Client: What surface does this nanobody cover on its target, a pectinesterase inhibitor domain-containing protein from Brassicaceae?

The target sequence is: MNNFMKFFAMFLFIQTQLALSQQNLIQQLCQKNRYEPLCVSTLNLDPRSKTSDLQGLASISIDATTKKTNETLTYLANCLDRTGGDRAAFEEYGTCVDQDYGASIDRYLPGALANLKAKKYSAAIANLQDVMDATGDCENQFAGSCPLPVSQRNKAVHDIADMTTDIIKTFV

The starting binder is: EVQLVESGGGLVQPGRSLTLSCAASGFTFSRNGLGWYRQAPGKQRELVAAIYSSSTYYADSVKGRFTISRDNAKNSIYLQMNSLRPEDTALYYCAAKDRRGVRLYWGQGTQVTVSS

Backbone model:
């Protein structure tokens, strides 16, 4: 084996050890999380997780929460457009869109990210609690008759926000 | 403080048009439920039109004749009233819901009178 082949083999070994170390970091973080499968899948989906420290992984989790929240906001806005003159449905979907999910996108999630970057971890967790409360408020607009697709989306946003609070709590 | 100020009311003949305006101060319209209500003499206040985001609602009695719109840059909403009828005569109020939709804030109202 010539010197170039030995160098190439060493290079591949080092890269394999770095990848295993990063995978172990994500695994250890997510084992502490009440939503372990969601934590693992969320972080592994984002390529930035391959080179992020714990602070960066928390930021990625807030970004994933924001993406899910935006997707749900878009879904609800389409529902609002299709209420067809039903006043009650219009007000139920309108509140979800403008006051619950709108507030999360405009204030709570940007606030959570800014507070994380400033190492204000309790404030970042409070912002994420506001996101979770907004999903509950949207659910409650329908007075127990929440359509299943809306309820499933509210739960998905709630769970990824709550999973993100567990990540940030490891810094406290 | 939250203030809603209506304007644009007046006396008009049947079949004519009128545009009502509502300007807000003390909060931003872009993420609040907004609407126009009216109260005719001896009647209860009723919702005429509402807007959330870009979606609109109209009472059946005004559908096709009235149009609500929002200008977030001017923090204002409008009610374009076409083909006015005597039964549209009322005091017209701008209303906004607070963040949770629990509390309504009202303006002072602007009078619309449709008469020959």
């Amino acid at each position: 084996m010539n010197n170039f082949m030995k160098f190439f083999a060493m290079f591949l070994f080092i890269q394999t050890q770095l990848a295993l170390s990063q995978q172990n970091l994500i695994q250890q973080l997510c084992q502490k999380n009440r939503y372990e499968p969601l934590c693992v899948s969320t972080l592994n989906l984002d390529p930035r997780s391959k080179t992020s420290d714990l602070q960066g992984l928390a930021s990625i989790s807030i970004d994933a929460t924001t993406k899910k929240t935006n997707e749900t906001l878009t879904y609800l806005a389409n529902c609002l457009d299709r209420t067809g003159g039903d006043r009650a449905a219009f007000e139920e979907y309108g509140t979800c869109v403008d006051q619950d999910y709108g507030a999360s996108i405009d204030r709570y999630l940007p606030g959570a990210l800014a507070n994380l970057k400033a190492k204000k971890y309790s404030a970042a967790i409070a912002n994420l609690q506001d996101v979770m409360d907004a999903t509950g408020d949207c659910e409650n607009q329908f007075a127990g008759s929440c359509p299943l697709p809306v309820s499933q989306r509210n739960k998905a946003v709630h769970d990824i926000a709550d999973m993100t609070t567990d990540i940030i709590k490891t810094f406290v | 403080e939250v203030q809603l100020v209506e304007s644009g009311g007046g006396l008009v003949q049947p079949g004519r048009s009128l545009t009502l305006s509502c300007a807000a101060s003390g909060f931003t319209f872009s993420r609040n439920g907004l609407g126009w209500y009216r109260q005719a003499p001896g009647k209860q206040r009723e919702l005429v039109a509402a807007i959330y985001s870009s979606s609109t609602y109209y009472a059946d009695s005004v559908k096709g004749r009235f149009t609500i719109s929002r200008d977030n840059a001017k923090n204002s909403i409008y009610l374009q009233m076409n083909s006015l009828r005597p039964e549209d005569t009322a005091l017209y109020y701008c209303a906004a819901k607070d963040r949770r939709g629990v509390r309504l804030y009202w303006g002072q109202g602007t009078q619309v009178t449709v008469s020959s």

Consultant: It covers a mostly helical surface and a short loop, where acidic side chains lie among hydrophobic ones and arginines. Numbering is sequential along each chain, with no antibody scheme. All structures and binding effects here are computed, and none has been tested experimentally.

Client: The first round changes binder arginine 31 to glutamine, in CDR1. The arginine rests against target Asp98 and Gly102 and forms a salt bridge with Asp106. Would this edit hurt binding?

Consultant: No, it's predicted to have no real effect. Gln31 touches and hydrogen-bonds to target Asp106, which may stand in for the charge pair, although binder Lys97 loses its salt bridge to target Glu91. The start remains the incumbent, our best design so far.

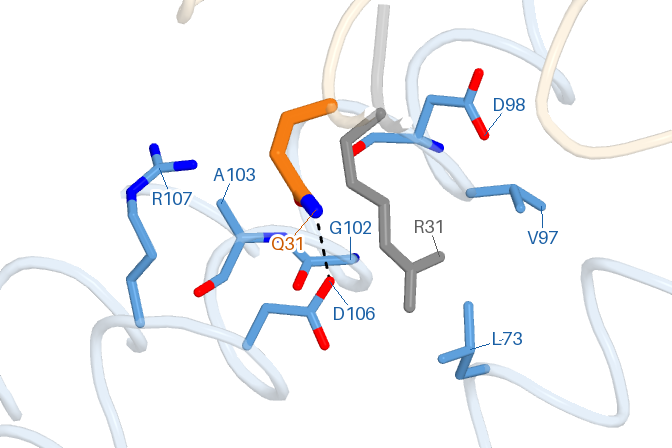
Arginine 31 to glutamine near target Asp98, Gly102 and Asp106, with the old side chain gray, the new one orange and target residues blue. Dashes in these pictures mark polar contacts in a single prediction; a bond that most other predictions lack is treated as absent in the text.

Client: In CDR2, binder Tyr57 lies against target Gly85, Arg87 and Phe90. Tighter or looser after changing tyrosine 57 to arginine?

Consultant: Looser, by prediction. The variant has no reliable pose, but it plausibly gives up aromatic packing and brings a positive charge near target Arg87.

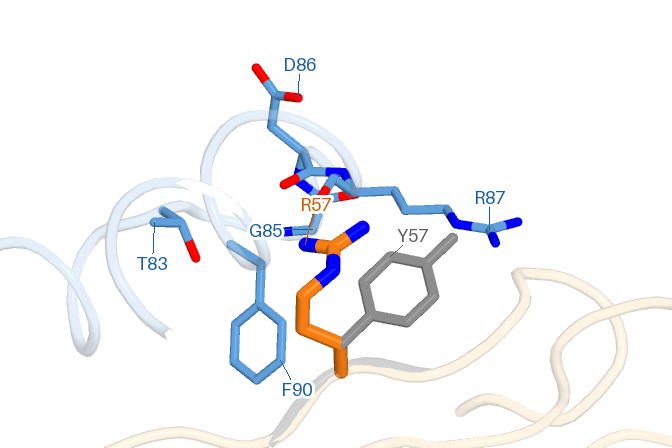
Tyrosine 57 to arginine, overlaid on the incumbent's pose, near target Gly85, Arg87 and Phe90.

Client: Next, arginine 31 to histidine comes with isoleucine 51 to methionine. The arginine pairs with target Asp106, while the isoleucine only grazes target Phe90. Say whether this raises binding.

Consultant: It doesn't; predicted binding is flat, so neither edit is kept. Like glutamine, His31 hydrogen-bonds to target Asp106, which may be enough, and binder Met51 stays at the margin of the interface.

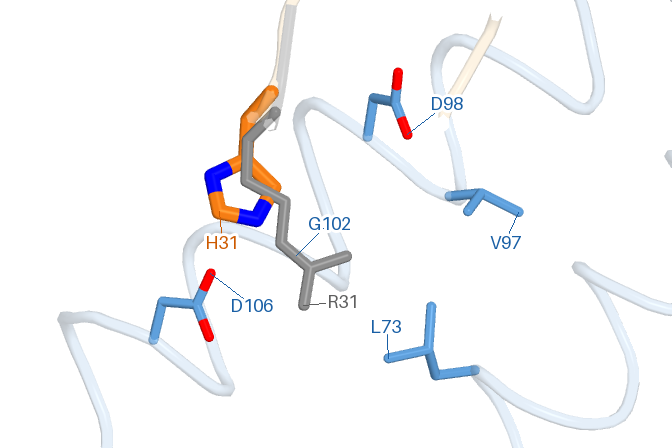
Arginine 31 to histidine near target Asp98, Gly102 and Asp106.

Client: Binder Ser55, in CDR2, touches target Leu80 and hydrogen-bonds to Asp81. How does affinity respond to serine 55 to glycine?

Consultant: Predicted affinity falls, and the pose is uncertain. Glycine has no hydroxyl to offer target Asp81 and may also make the loop more flexible.

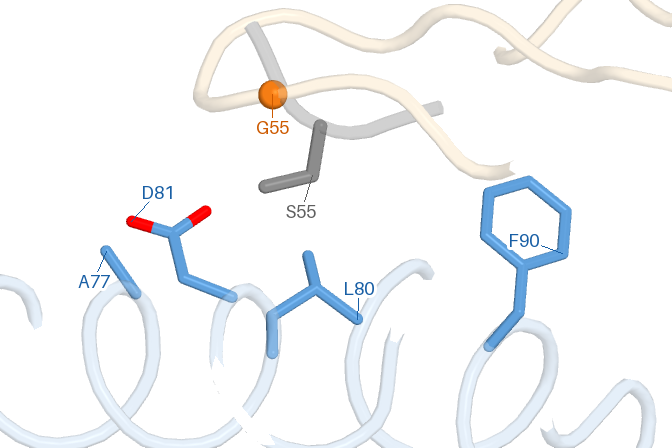
Serine 55 to glycine near target Leu80 and Asp81.

Client: Now take tyrosine 52 to phenylalanine with arginine 99 to serine. The CDR2 tyrosine contacts target Phe90, Glu91, Gly94 and Asp98, and the CDR3 arginine sits near the like charge of target Arg107. Does this variant hold on as well?

Consultant: No, it's expected to hold on less well. Losing the tyrosine hydroxyl beside acidic residues might matter, but with paired edits and no dependable pose, neither can be singled out.

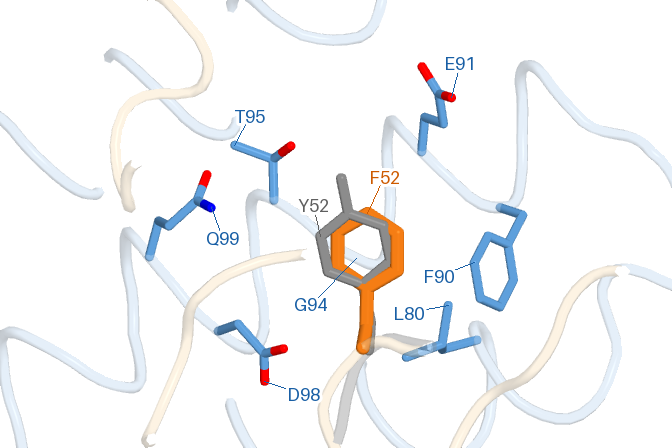
Tyrosine 52 to phenylalanine, overlaid on the incumbent's pose, near target Phe90, Glu91 and Asp98.

Client: Binder Arg100, in CDR3, leans on target Asp137. Would arginine 100 to serine hurt how the binder sticks?

Consultant: Yes, it's predicted to hurt. The new contacts are unclear, though a short, neutral serine probably cannot replace a long, positive side chain reaching toward an acid. The start is still the incumbent.

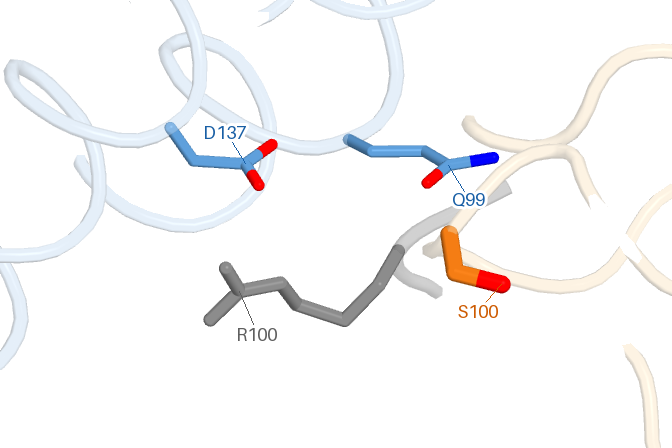
Arginine 100 to serine near target Gln99 and Asp137.

Client: This round combines tyrosine 52 to histidine with arginine 99 to tyrosine. Again, the old residues face the target's Phe90 to Asp98 stretch and its Arg107, respectively. Tighter or looser?

Consultant: Tighter, by prediction, and both edits enter the incumbent. His52 still fits against target Phe90, Gly94 and Asp98, and adds hydrogen bonds to Glu91, Asp98 and the Gly94 backbone. Binder Tyr99 meets target Ala103 and Arg107, hydrogen-bonding to the latter, and binder Ala50 now reaches target Phe90. Histidine's polar ring seems suited to this acidic helix, but this round alone cannot divide the credit.

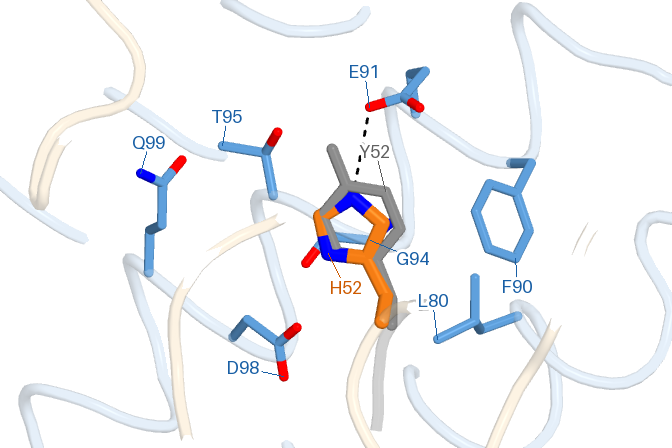
Tyrosine 52 to histidine near target Phe90, Glu91, Gly94 and Asp98.

Client: Next are serine 55 to aspartate and arginine 100 to threonine. The serine bonds to target Asp81, while the arginine now has a hydrogen bond to target Tyr108 and a salt bridge with Asp130. Say whether the pair raises binding.

Consultant: It doesn't; it lowers predicted binding sharply, leaving no trustworthy pose. Binder Asp55 could repel target Asp81, and threonine cannot keep the salt bridge, so either edit or both may be responsible.

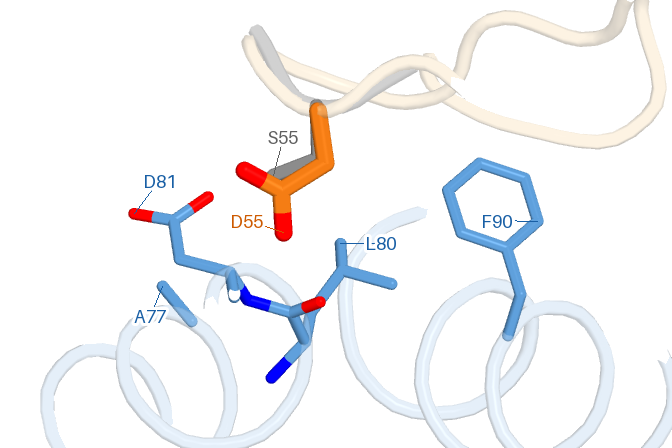
Serine 55 to aspartate, overlaid on the incumbent's pose, near target Leu80 and Asp81.

Client: Binder Tyr99 lies against target Ala103 and bonds to Arg107. Describe the change in affinity from tyrosine 99 to arginine, its starting residue.

Consultant: Predicted affinity rises, making this the incumbent. Arg99 is back beside the positive target Arg107, which hardly explains a gain, though a new hydrogen bond from binder Lys97 to target Thr95 may help. Binder His52 is now the only difference from the start, so it earns the credit for the earlier improvement.

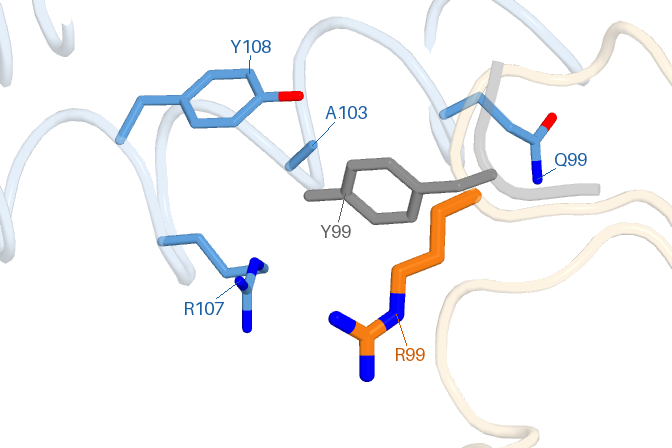
Tyrosine 99 to arginine near target Ala103 and Arg107.

Client: In CDR1, binder Asn32 only brushes target Asp98 and Gln99. With asparagine 32 to arginine, does the binder hold on as well as before?

Consultant: Yes, and it's predicted to do even better, so the edit is carried forward. Arg32 also only brushes those residues, and binder Arg31 loses a backbone hydrogen bond to target Gln99. The contacts don't explain the gain; longer-range attraction to the acidic surface is one possibility.

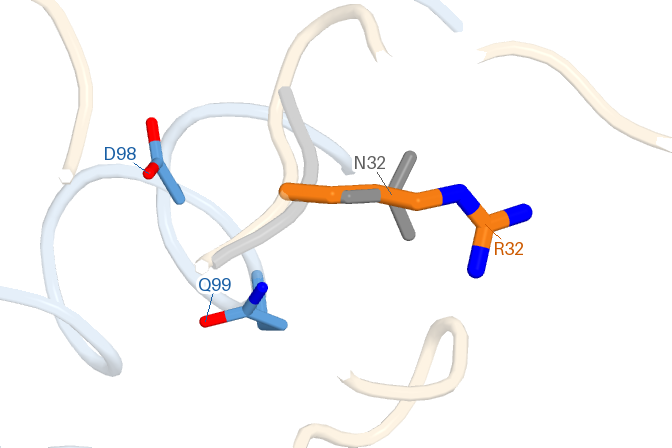
Asparagine 32 to arginine near target Asp98 and Gln99.

Client: Binder Arg31 now touches target Gly102 and Asp106, keeping its salt bridge. Would arginine 31 to tyrosine hurt?

Consultant: Yes, it's predicted to hurt badly, even though Tyr31 contacts target Gly102, Ala103 and Asp106 and hydrogen-bonds to that aspartate. Glutamine and histidine were tolerated in the starting design, so lost charge alone is a weak explanation. The bulkier ring may fit poorly.

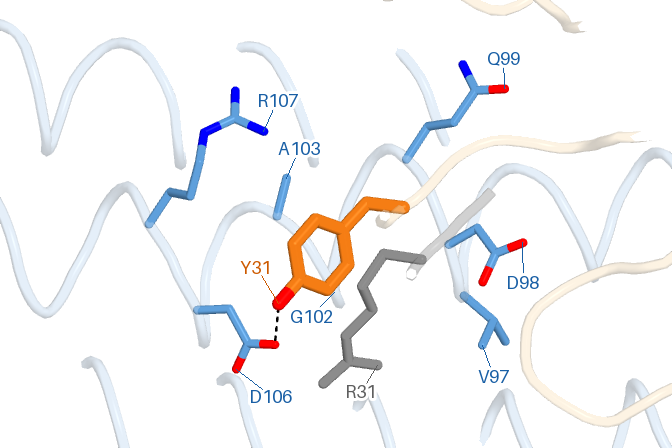
Arginine 31 to tyrosine near target Gly102, Ala103 and Asp106.

Client: Suppose arginine 31 to tyrosine comes with arginine 100 to lysine. The first arginine pairs with target Asp106; the second now only skims target Thr95, Gln99 and Asp137. Tighter or looser?

Consultant: Looser than the incumbent, by prediction. Tyr31 again bonds to target Asp106 and also reaches Arg107, while binder Lys100 makes faint contact with target Gln99, Asp137 and Gln141. The loss is smaller than with tyrosine alone, for no clear structural reason.

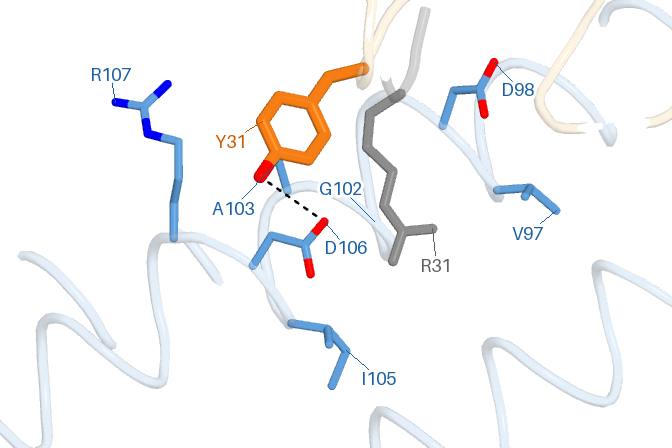
Arginine 31 to tyrosine near target Gly102, Asp106 and Arg107.

Client: Binder Arg99 rests against target Arg107 despite their shared charge. Say whether arginine 99 to glutamate raises binding.

Consultant: It doesn't; computed binding is flat, and the incumbent stays. Glu99 does form a salt bridge with target Arg107. Perhaps the cost of shedding water, or of adding negative charge near an acidic surface, cancels the benefit.

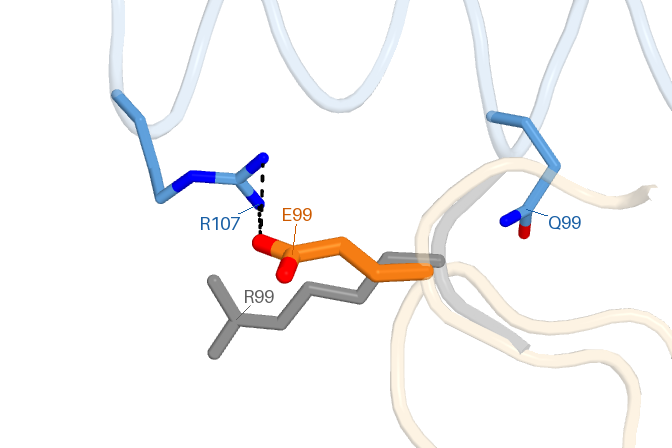
Arginine 99 to glutamate near target Gln99 and Arg107.

Client: Binder His52 sits on target Phe90 and hydrogen-bonds to Glu91, Asp98 and the Gly94 backbone. Describe the effect of histidine 52 to serine.

Consultant: Predicted affinity falls steeply, and no convincing pose emerges. Serine is polar but probably too short to span those partners or replace the ring's packing.

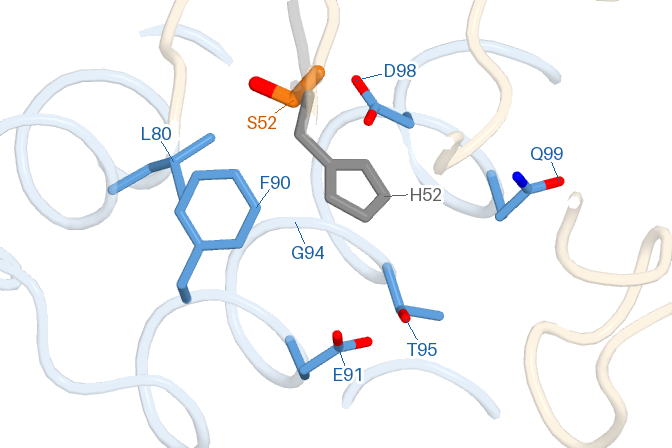
Histidine 52 to serine near target Phe90, Glu91, Gly94 and Asp98.

Client: Starting from those same contacts, does the binder hold on as well after histidine 52 to leucine?

Consultant: No, it's expected to hold on far less well. Its placement is uncertain, but leucine's side chain cannot hydrogen-bond, which likely leaves the target's acids without a partner there.

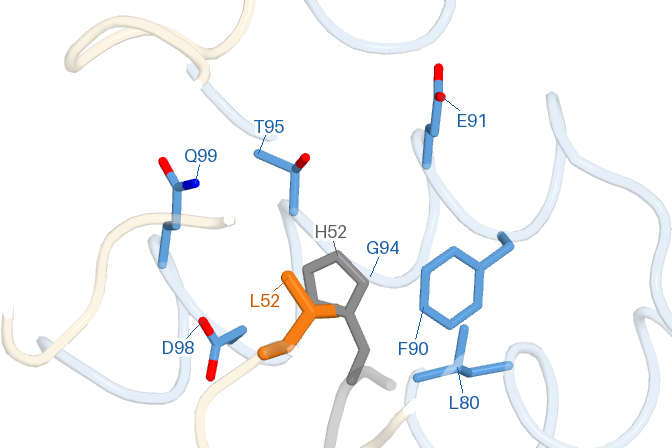
Histidine 52 to leucine near target Phe90, Glu91 and Asp98.

Client: Now arginine 31 to tyrosine is paired with glycine 33 to serine. The arginine bridges to target Asp106, and the glycine scarcely meets target Asp98 and Gln99. Would that hurt?

Consultant: Yes, the predicted loss is large. Tyr31 bonds to target Asp106, and binder Ser33 grazes target Thr95 and Gln99. Binder Ser53 gains a hydrogen bond to target Asp98, but binder Lys97 loses its bridge to target Glu91. Tyrosine alone also fared very poorly, so the serine's part is unclear.

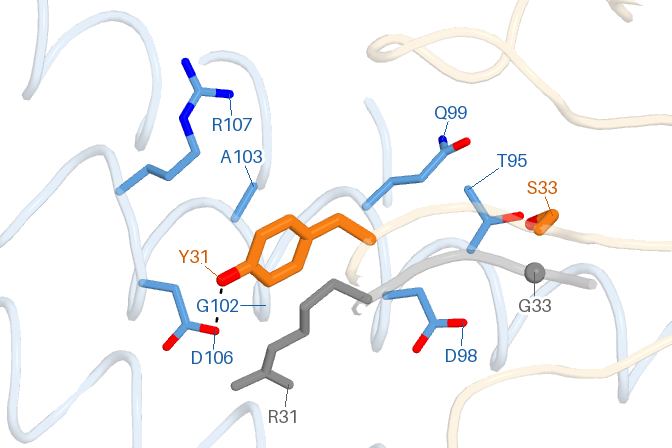
Arginine 31 to tyrosine and glycine 33 to serine near target Thr95, Gln99 and Asp106.

Client: Binder His52 still has its hydrogen bonds to target Glu91, Gly94 and Asp98. Tighter or looser after histidine 52 to isoleucine?

Consultant: Looser, as modelled. Ile52 nestles against target Leu80, Phe90, Gly94 and Asp98 without those bonds. Target Asp98 also gains a backbone hydrogen bond from binder Gly33 and loses one from binder Ser53. Packing alone apparently cannot replace histidine's polar contacts.

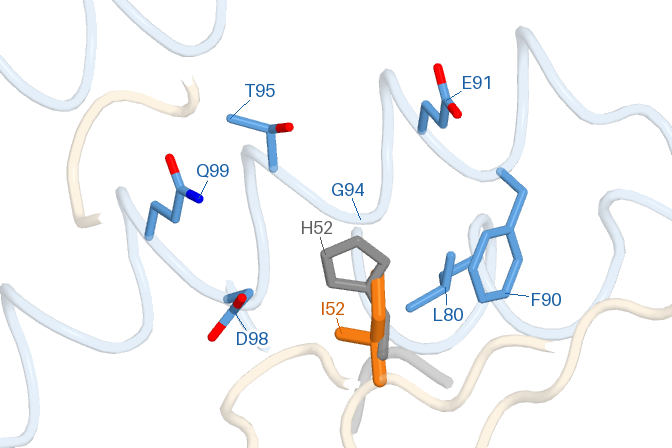
Histidine 52 to isoleucine near target Leu80, Phe90, Gly94 and Asp98.

Client: Which design ranks highest overall?

Consultant: The one carrying tyrosine 52 to histidine and asparagine 32 to arginine. It is predicted to bind far better than the start, with a confidently modelled interface.

Its sequence is: EVQLVESGGGLVQPGRSLTLSCAASGFTFSRRGLGWYRQAPGKQRELVAAIHSSSTYYADSVKGRFTISRDNAKNSIYLQMNSLRPEDTALYYCAAKDRRGVRLYWGQGTQVTVSS

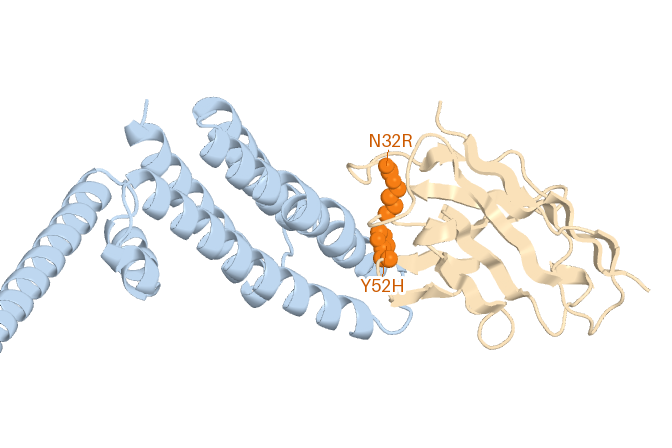
The whole final complex, with the target pale blue, the binder pale orange and side chains that differ from the start as orange spheres.

Client: So what does this target want from a binder?

Consultant: The predictions favor an interface centered on CDR2. Binder position 52 does best with histidine, a compact ring that both packs against target Phe90 and hydrogen-bonds to Glu91 and Asp98. Around it, binder Ser55 offers a small hydroxyl to target Asp81, and binder Tyr57 lays an aromatic ring against target Arg87 and Phe90. Binder Leu47, Ala50, Ser53 and Lys97 add contacts, though none was varied.

The predictions also favor arginine at binder positions 32 and 100, despite their light final contacts. Binder position 31 suits a polar partner for target Asp106: arginine or, at least in the starting design, glutamine or histidine. Binder position 99 accepts either charge, with arginine preferred to tyrosine.

On the binder, they argue against tyrosine at 31, serine or aliphatic side chains at 52, glycine at 55, arginine at 57 and serine at 100. Aspartate at 55 and threonine at 100 are also suspect, though they appear only together.